User: The target is a four helix bundle protein from Bacteroidota.

Target sequence: MSTFQHFYDLPVYKTCREFRKNVSSVVNGFLPKTEEYVLKNQLLRSSRSITANIAEGFGRFHHQENIQYCRQARGSLTETMEHVIVAFDEKYISADVLAEFNEQYKSCLKELNLYIKYLKSAKNKDAN

Starting minibinder: SDDDSPEMQEKLRKIAGRAFRQIIDALKDVDSLSPEAIAERIRAAYAQALELGEQLGVSARRVREAFRKVLRAALRAEDNETARAILRRVLREV

Model: Every structure and outcome here is a prediction, with no measured affinity behind it.

User: Binder Arg21, on helix 1, forms salt bridges with target Asp96, Glu100 and Glu103. What does Arg21→Phe do?

Model: It brings a large predicted loss, with no reliable bound arrangement. A rigid aromatic ring may fit poorly against this acidic patch.

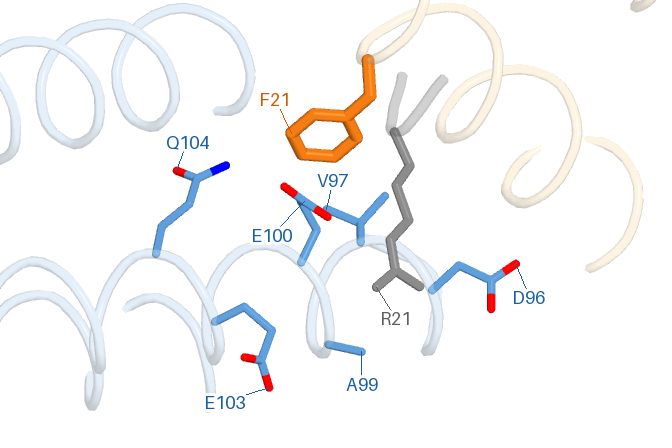
Arg21→Phe, with the old side chain gray, the new one orange, and target residues including Asp96, Glu100 and Glu103 blue. The close-ups each come from a single predicted structure, whose polar contacts are dashed; the text counts only contacts that most of the models share.

User: What about Glu78→Arg, where a binder loop pairs with target Lys21?

Model: The design comes out behind in the prediction and cannot be placed confidently. Reversing the charge probably turns attraction into repulsion.

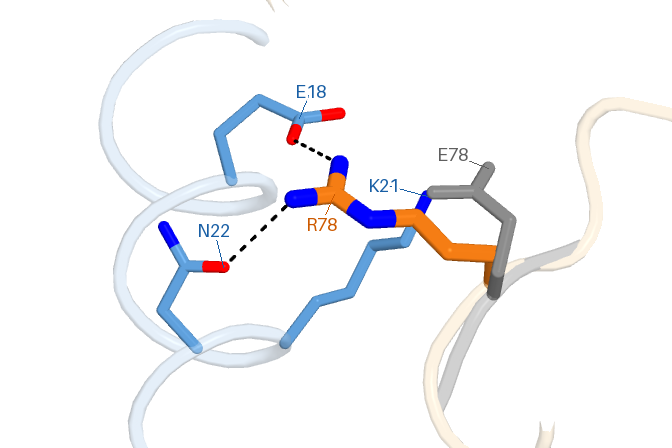
Glu78→Arg near target Glu18, Lys21 and Asn22.

User: Phe20, on binder helix 1, rests against target Val26, Phe30, Val97 and Phe101. How does Phe20→Trp fare?

Model: The modelled interface improves greatly, making this the working design. Tryptophan keeps those contacts, reaches target Asn22 and Glu100, and hydrogen-bonds to Ser25. Its larger ring likely fills the space between the target's helices better.

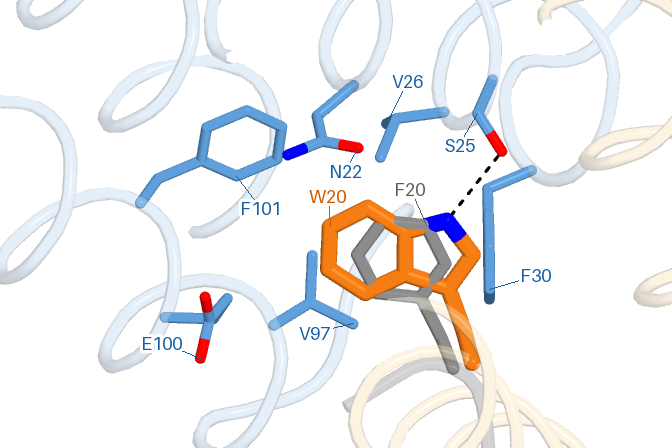
Phe20→Trp among target Asn22, Ser25, Val26, Phe30, Val97 and Phe101.

User: And Ala16→Trp/Arg76→Lys? The helix 1 alanine touches target Phe30, and the helix 3 arginine touches target Asn28.

Model: This is a predicted gain, and both swaps carry forward. Trp16 meets target Phe30, Ile93 and Val97, while Lys76 has no lasting contact. Binder Lys69 and Val70 settle against Phe30, and Trp20 loses its Phe30 and Ser25 contacts. Extra hydrophobic burial is a plausible cause, though neither swap is isolated.

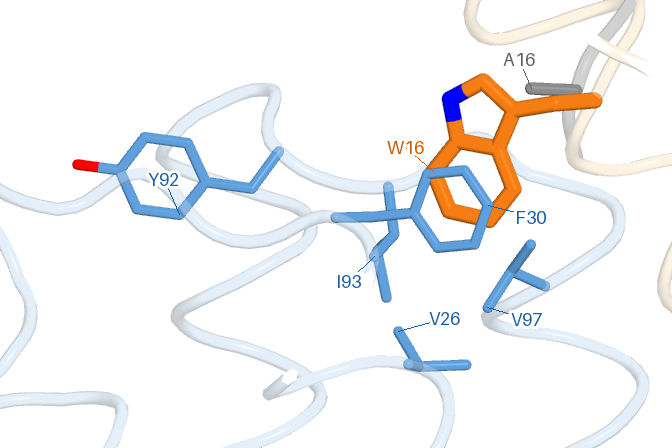
Ala16→Trp beside target Phe30, Ile93 and Val97.

User: Binder Lys28, on helix 1, pairs with target Glu100. What happens with Lys28→Gln?

Model: The design is predicted to bind far more weakly, and its placement is uncertain. Losing a positive charge near the acidic patch may contribute, though one salt bridge hardly explains so much.

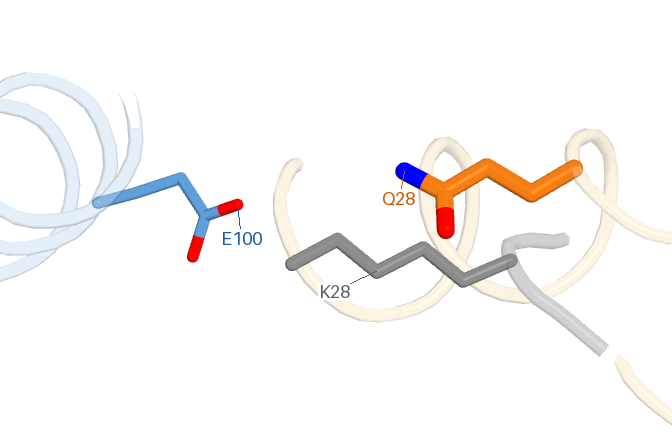
Lys28→Gln near target Glu100.

User: Lys69, on binder helix 3, touches target Phe30 and hydrogen-bonds to the Gly29 backbone. What about Lys69→Ile?

Model: The modelled interface deteriorates sharply. Isoleucine still touches Phe30, but its side chain cannot hydrogen-bond, and binder Ala73 also loses its backbone bond to target Ser25. These polar links may help seat helix 3.

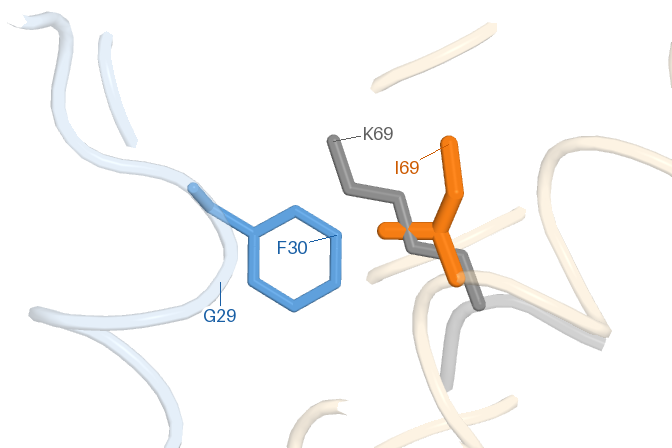
Lys69→Ile beside target Gly29 and Phe30.

User: Its neighbour Val70 also lies against target Phe30. How does Val70→Lys do?

Model: It falls far behind in the prediction, without a dependable pose. A long, charged side chain probably suits this hydrophobic contact poorly.

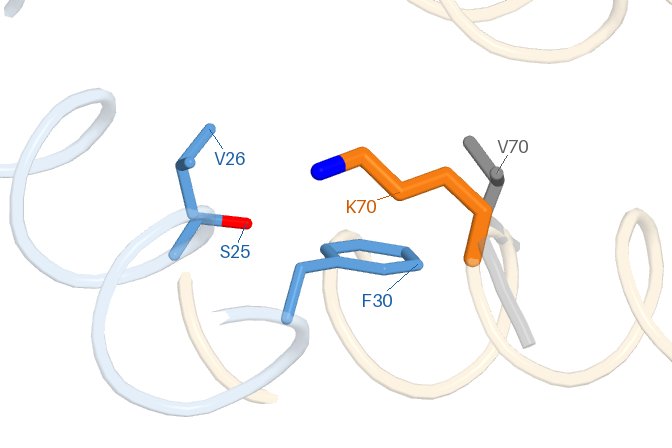
Val70→Lys overlaid on the working design's pose, near target Ser25, Val26 and Phe30.

User: And Val70→Met, at that same Phe30 contact?

Model: The predicted loss is again large, with no trustworthy placement. Methionine is hydrophobic, so valine's compact, branched shape may matter too.

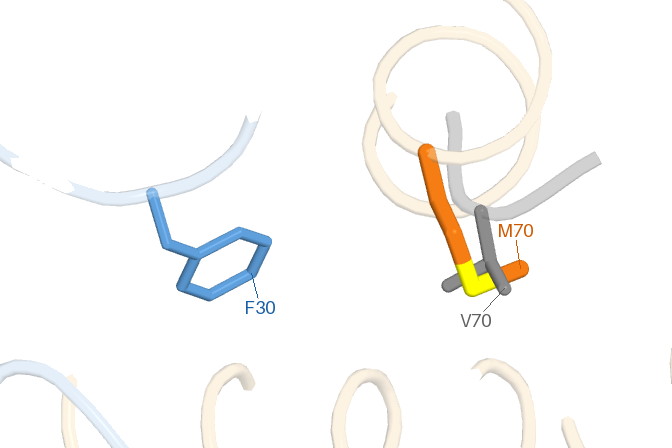
Val70→Met beside target Phe30.

User: What about Arg13→Glu/Ala73→Ser? Arg13, on helix 1, hydrogen-bonds to the target's Lys91 backbone and lies along Lys91, Tyr92 and Ile93. Ala73's backbone, on helix 3, bonds to target Ser25.

Model: Much weaker binding is predicted, and no clear pose emerges. Glutamate cannot donate arginine's hydrogen bond, and serine might crowd a close approach, so either swap could be responsible.

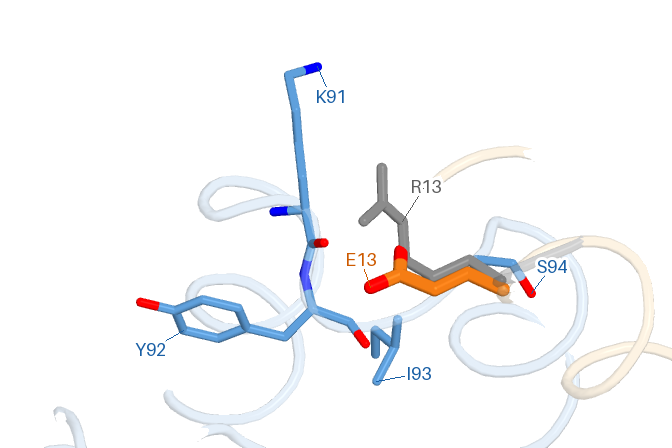
Arg13→Glu overlaid on the working design's pose, near target Lys91, Tyr92 and Ile93.

User: Returning to binder Arg21 and its bridges to target Asp96, Glu100 and Glu103, what does Arg21→Leu do?

Model: The prediction is essentially unchanged, and the working design keeps arginine. Leucine still rests on Asp96 and Glu100, although the bridges vanish, as does binder Lys28's. They appear dispensable here, suggesting that phenylalanine's problem is shape.

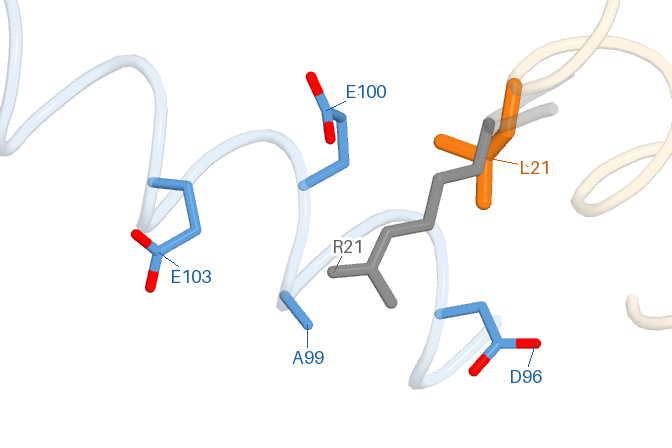
Arg21→Leu near target Asp96, Glu100 and Glu103.

User: Binder Asp25, on helix 1, sits close to target Glu100. How does Asp25→Arg compare?

Model: It is predicted to bind more tightly and joins the working design. Arg25 forms salt bridges with target Glu100 and Glu103, so the likely benefit is attraction replacing repulsion between two acids.

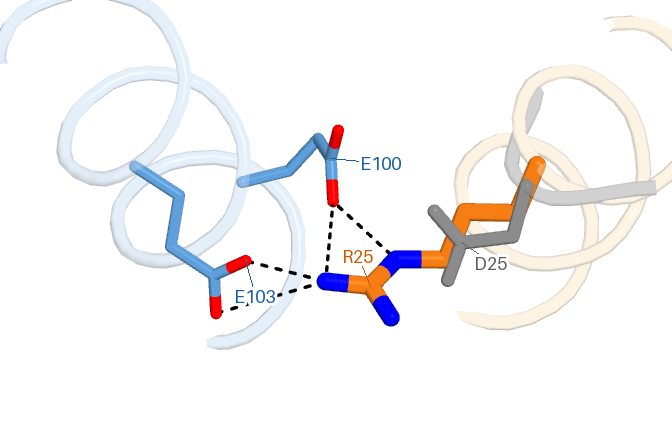
Asp25→Arg beside target Glu100 and Glu103.

User: Binder Trp20 now contacts target Asn22, Val26, Val97, Glu100 and Phe101. What about Trp20→Tyr?

Model: The modelled interface deteriorates. Tyrosine keeps only Val26, probably because its single ring cannot span the same space.

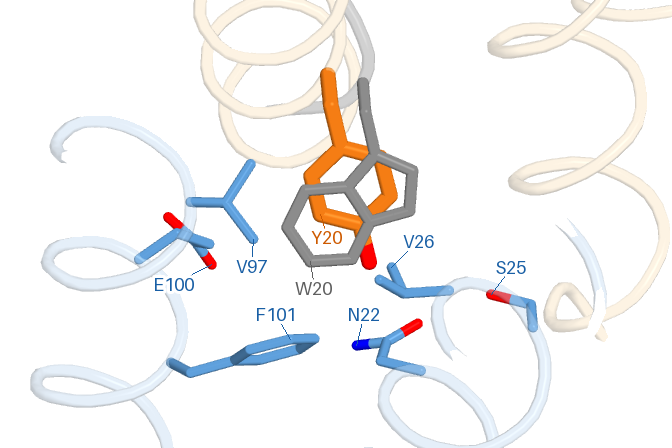
Trp20→Tyr among target Asn22, Val26, Val97, Glu100 and Phe101.

User: What does Arg13→His/Arg25→Glu do? Arg13 lies along the target's Lys91 to Ile93 loop, and Arg25 pairs with target Glu100 and Glu103.

Model: A large predicted loss follows. His13 keeps the Lys91 backbone bond but rests only on Tyr92, while Glu25 puts a negative charge beside Glu100. Renewed repulsion and thinner loop contact may both contribute.

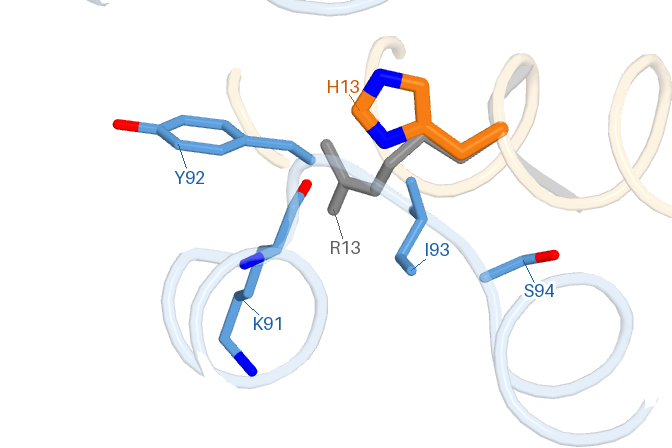
Arg13→His beside target Lys91, Tyr92 and Ile93.

User: And Trp16→Thr/Ala77→Tyr? Trp16 covers target Phe30, Ile93 and Val97, while Ala77, on helix 3, only grazes target Lys21 and Ser25.

Model: This design comes out far behind in the prediction. Thr16 retains just Phe30, while Tyr77 meets target Ser24, Ser25 and Asn28, hydrogen-bonding to the last. Lost burial at position 16 may outweigh those additions, or tyrosine's bulk may itself disturb the fit.

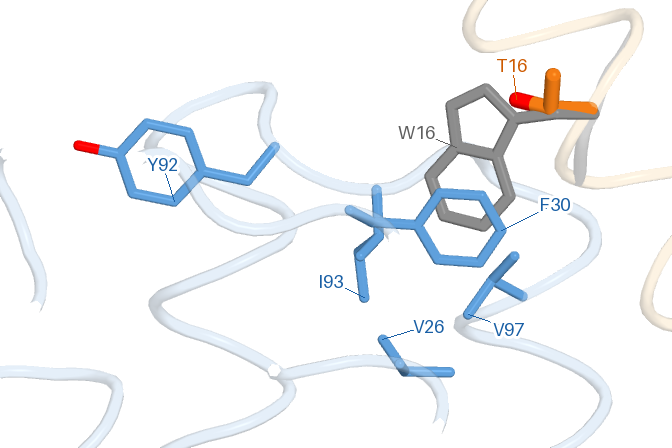
Trp16→Thr near target Phe30, Ile93 and Val97.

User: How about Trp16→Ala/Val70→Leu, changing that same tryptophan and the valine against target Phe30?

Model: It is predicted to bind more weakly. Both new residues touch Phe30, but position 16 loses target Ile93 and Val97, and binder Lys69 lets go of Gly29 and Phe30. Reduced hydrophobic cover is a plausible cause, though the swaps' effects cannot be separated.

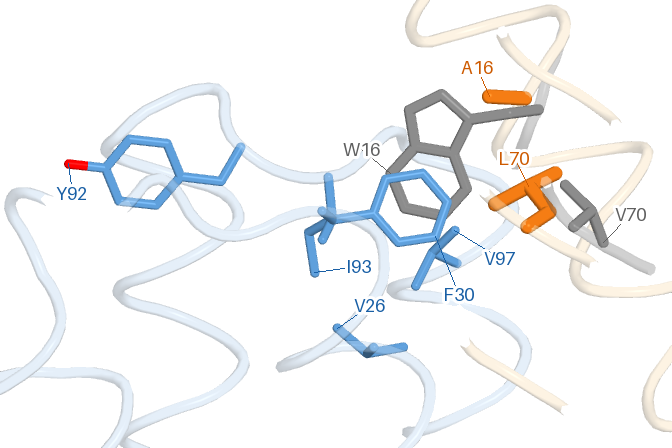
Trp16→Ala/Val70→Leu near target Val26, Phe30, Ile93 and Val97.

User: What happens with Arg13→Gln/Arg18→Lys? Arg13 follows the target's Lys91 loop, and Arg18, also on helix 1, bridges to target Asp96.

Model: The result is a predicted loss. Gln13 preserves the backbone bond but lies against only target Tyr92, and Lys18 scarcely reaches Asp96. Arginine's length may matter at either position.

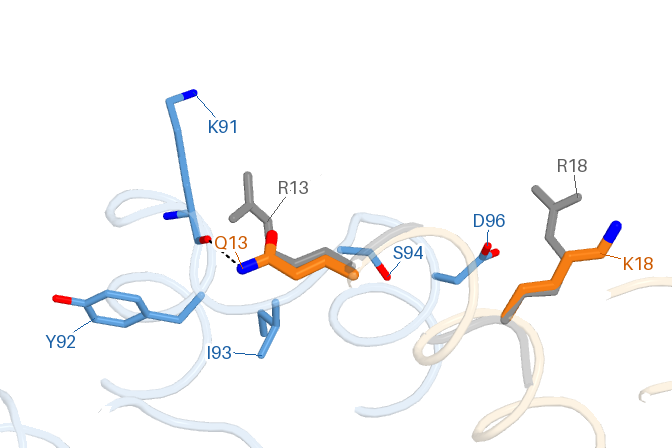
Arg13→Gln/Arg18→Lys near target Lys91, Tyr92, Ile93 and Asp96.

User: And Ile24→Tyr/Arg25→Lys? On helix 1, Ile24 touches target Glu100, while Arg25 pairs with Glu100 and Glu103.

Model: The design comes out behind in the prediction. Lys25 keeps both bridges, Tyr24 adds target Glu18, Asn22 and Gln104, and binder Ala77's backbone bonds to target Lys21. These contacts do not explain the loss.

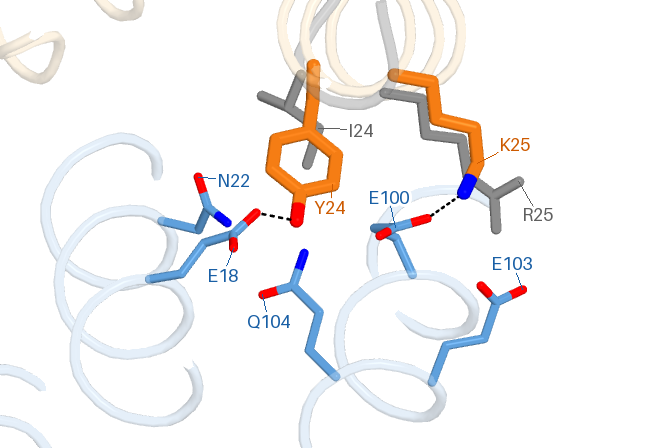
Ile24→Tyr/Arg25→Lys near target Glu18, Asn22, Glu100, Glu103 and Gln104.

User: Which design is best overall, and what does this target want?

Model: The working design, carrying Ala16→Trp/Phe20→Trp/Asp25→Arg/Arg76→Lys, is predicted to bind far more tightly than the start, with a confidently modelled interface.

Its sequence: SDDDSPEMQEKLRKIWGRAWRQIIRALKDVDSLSPEAIAERIRAAYAQALELGEQLGVSARRVREAFRKVLRAALKAEDNETARAILRRVLREV

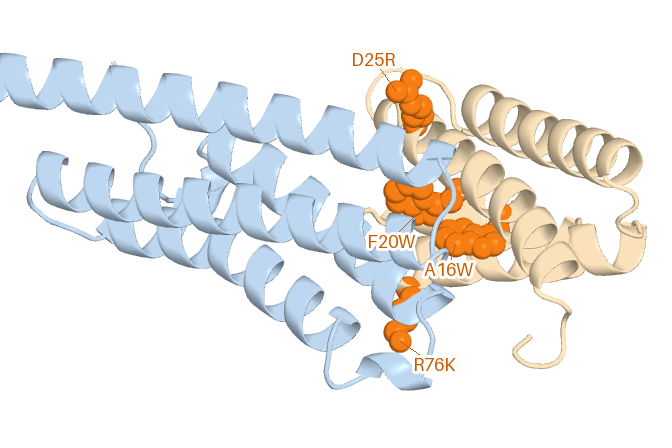
The whole complex, with the target pale blue, the binder pale orange, and side chains that differ from the start as orange spheres.

The predictions favor large aromatics on binder helix 1 over the target's hydrophobic patch of Val26, Phe30, Ile93, Val97 and Phe101. Trp20 has the clearest support, while the evidence for Trp16 comes from paired swaps.

Facing target Asp96, Glu100 and Glu103, they favor positive charge: binder Arg25, Lys28 despite its lack of a final contact, and possibly Arg18. Position 21 accepts arginine or leucine. They also favor keeping binder Arg13 along the target's Lys91 loop, again on paired evidence, hydrogen-bonding Lys69 and compact Val70 beside target Phe30, and the binder's acidic Glu78 and Asp79 loop near target Arg17 and Lys21.

In the binder, the predictions argue against an acid at 25, arginine at 78, phenylalanine at 21, smaller rings at 20, isoleucine at 69 and long side chains at 70. Added contacts alone do not ensure a predicted gain.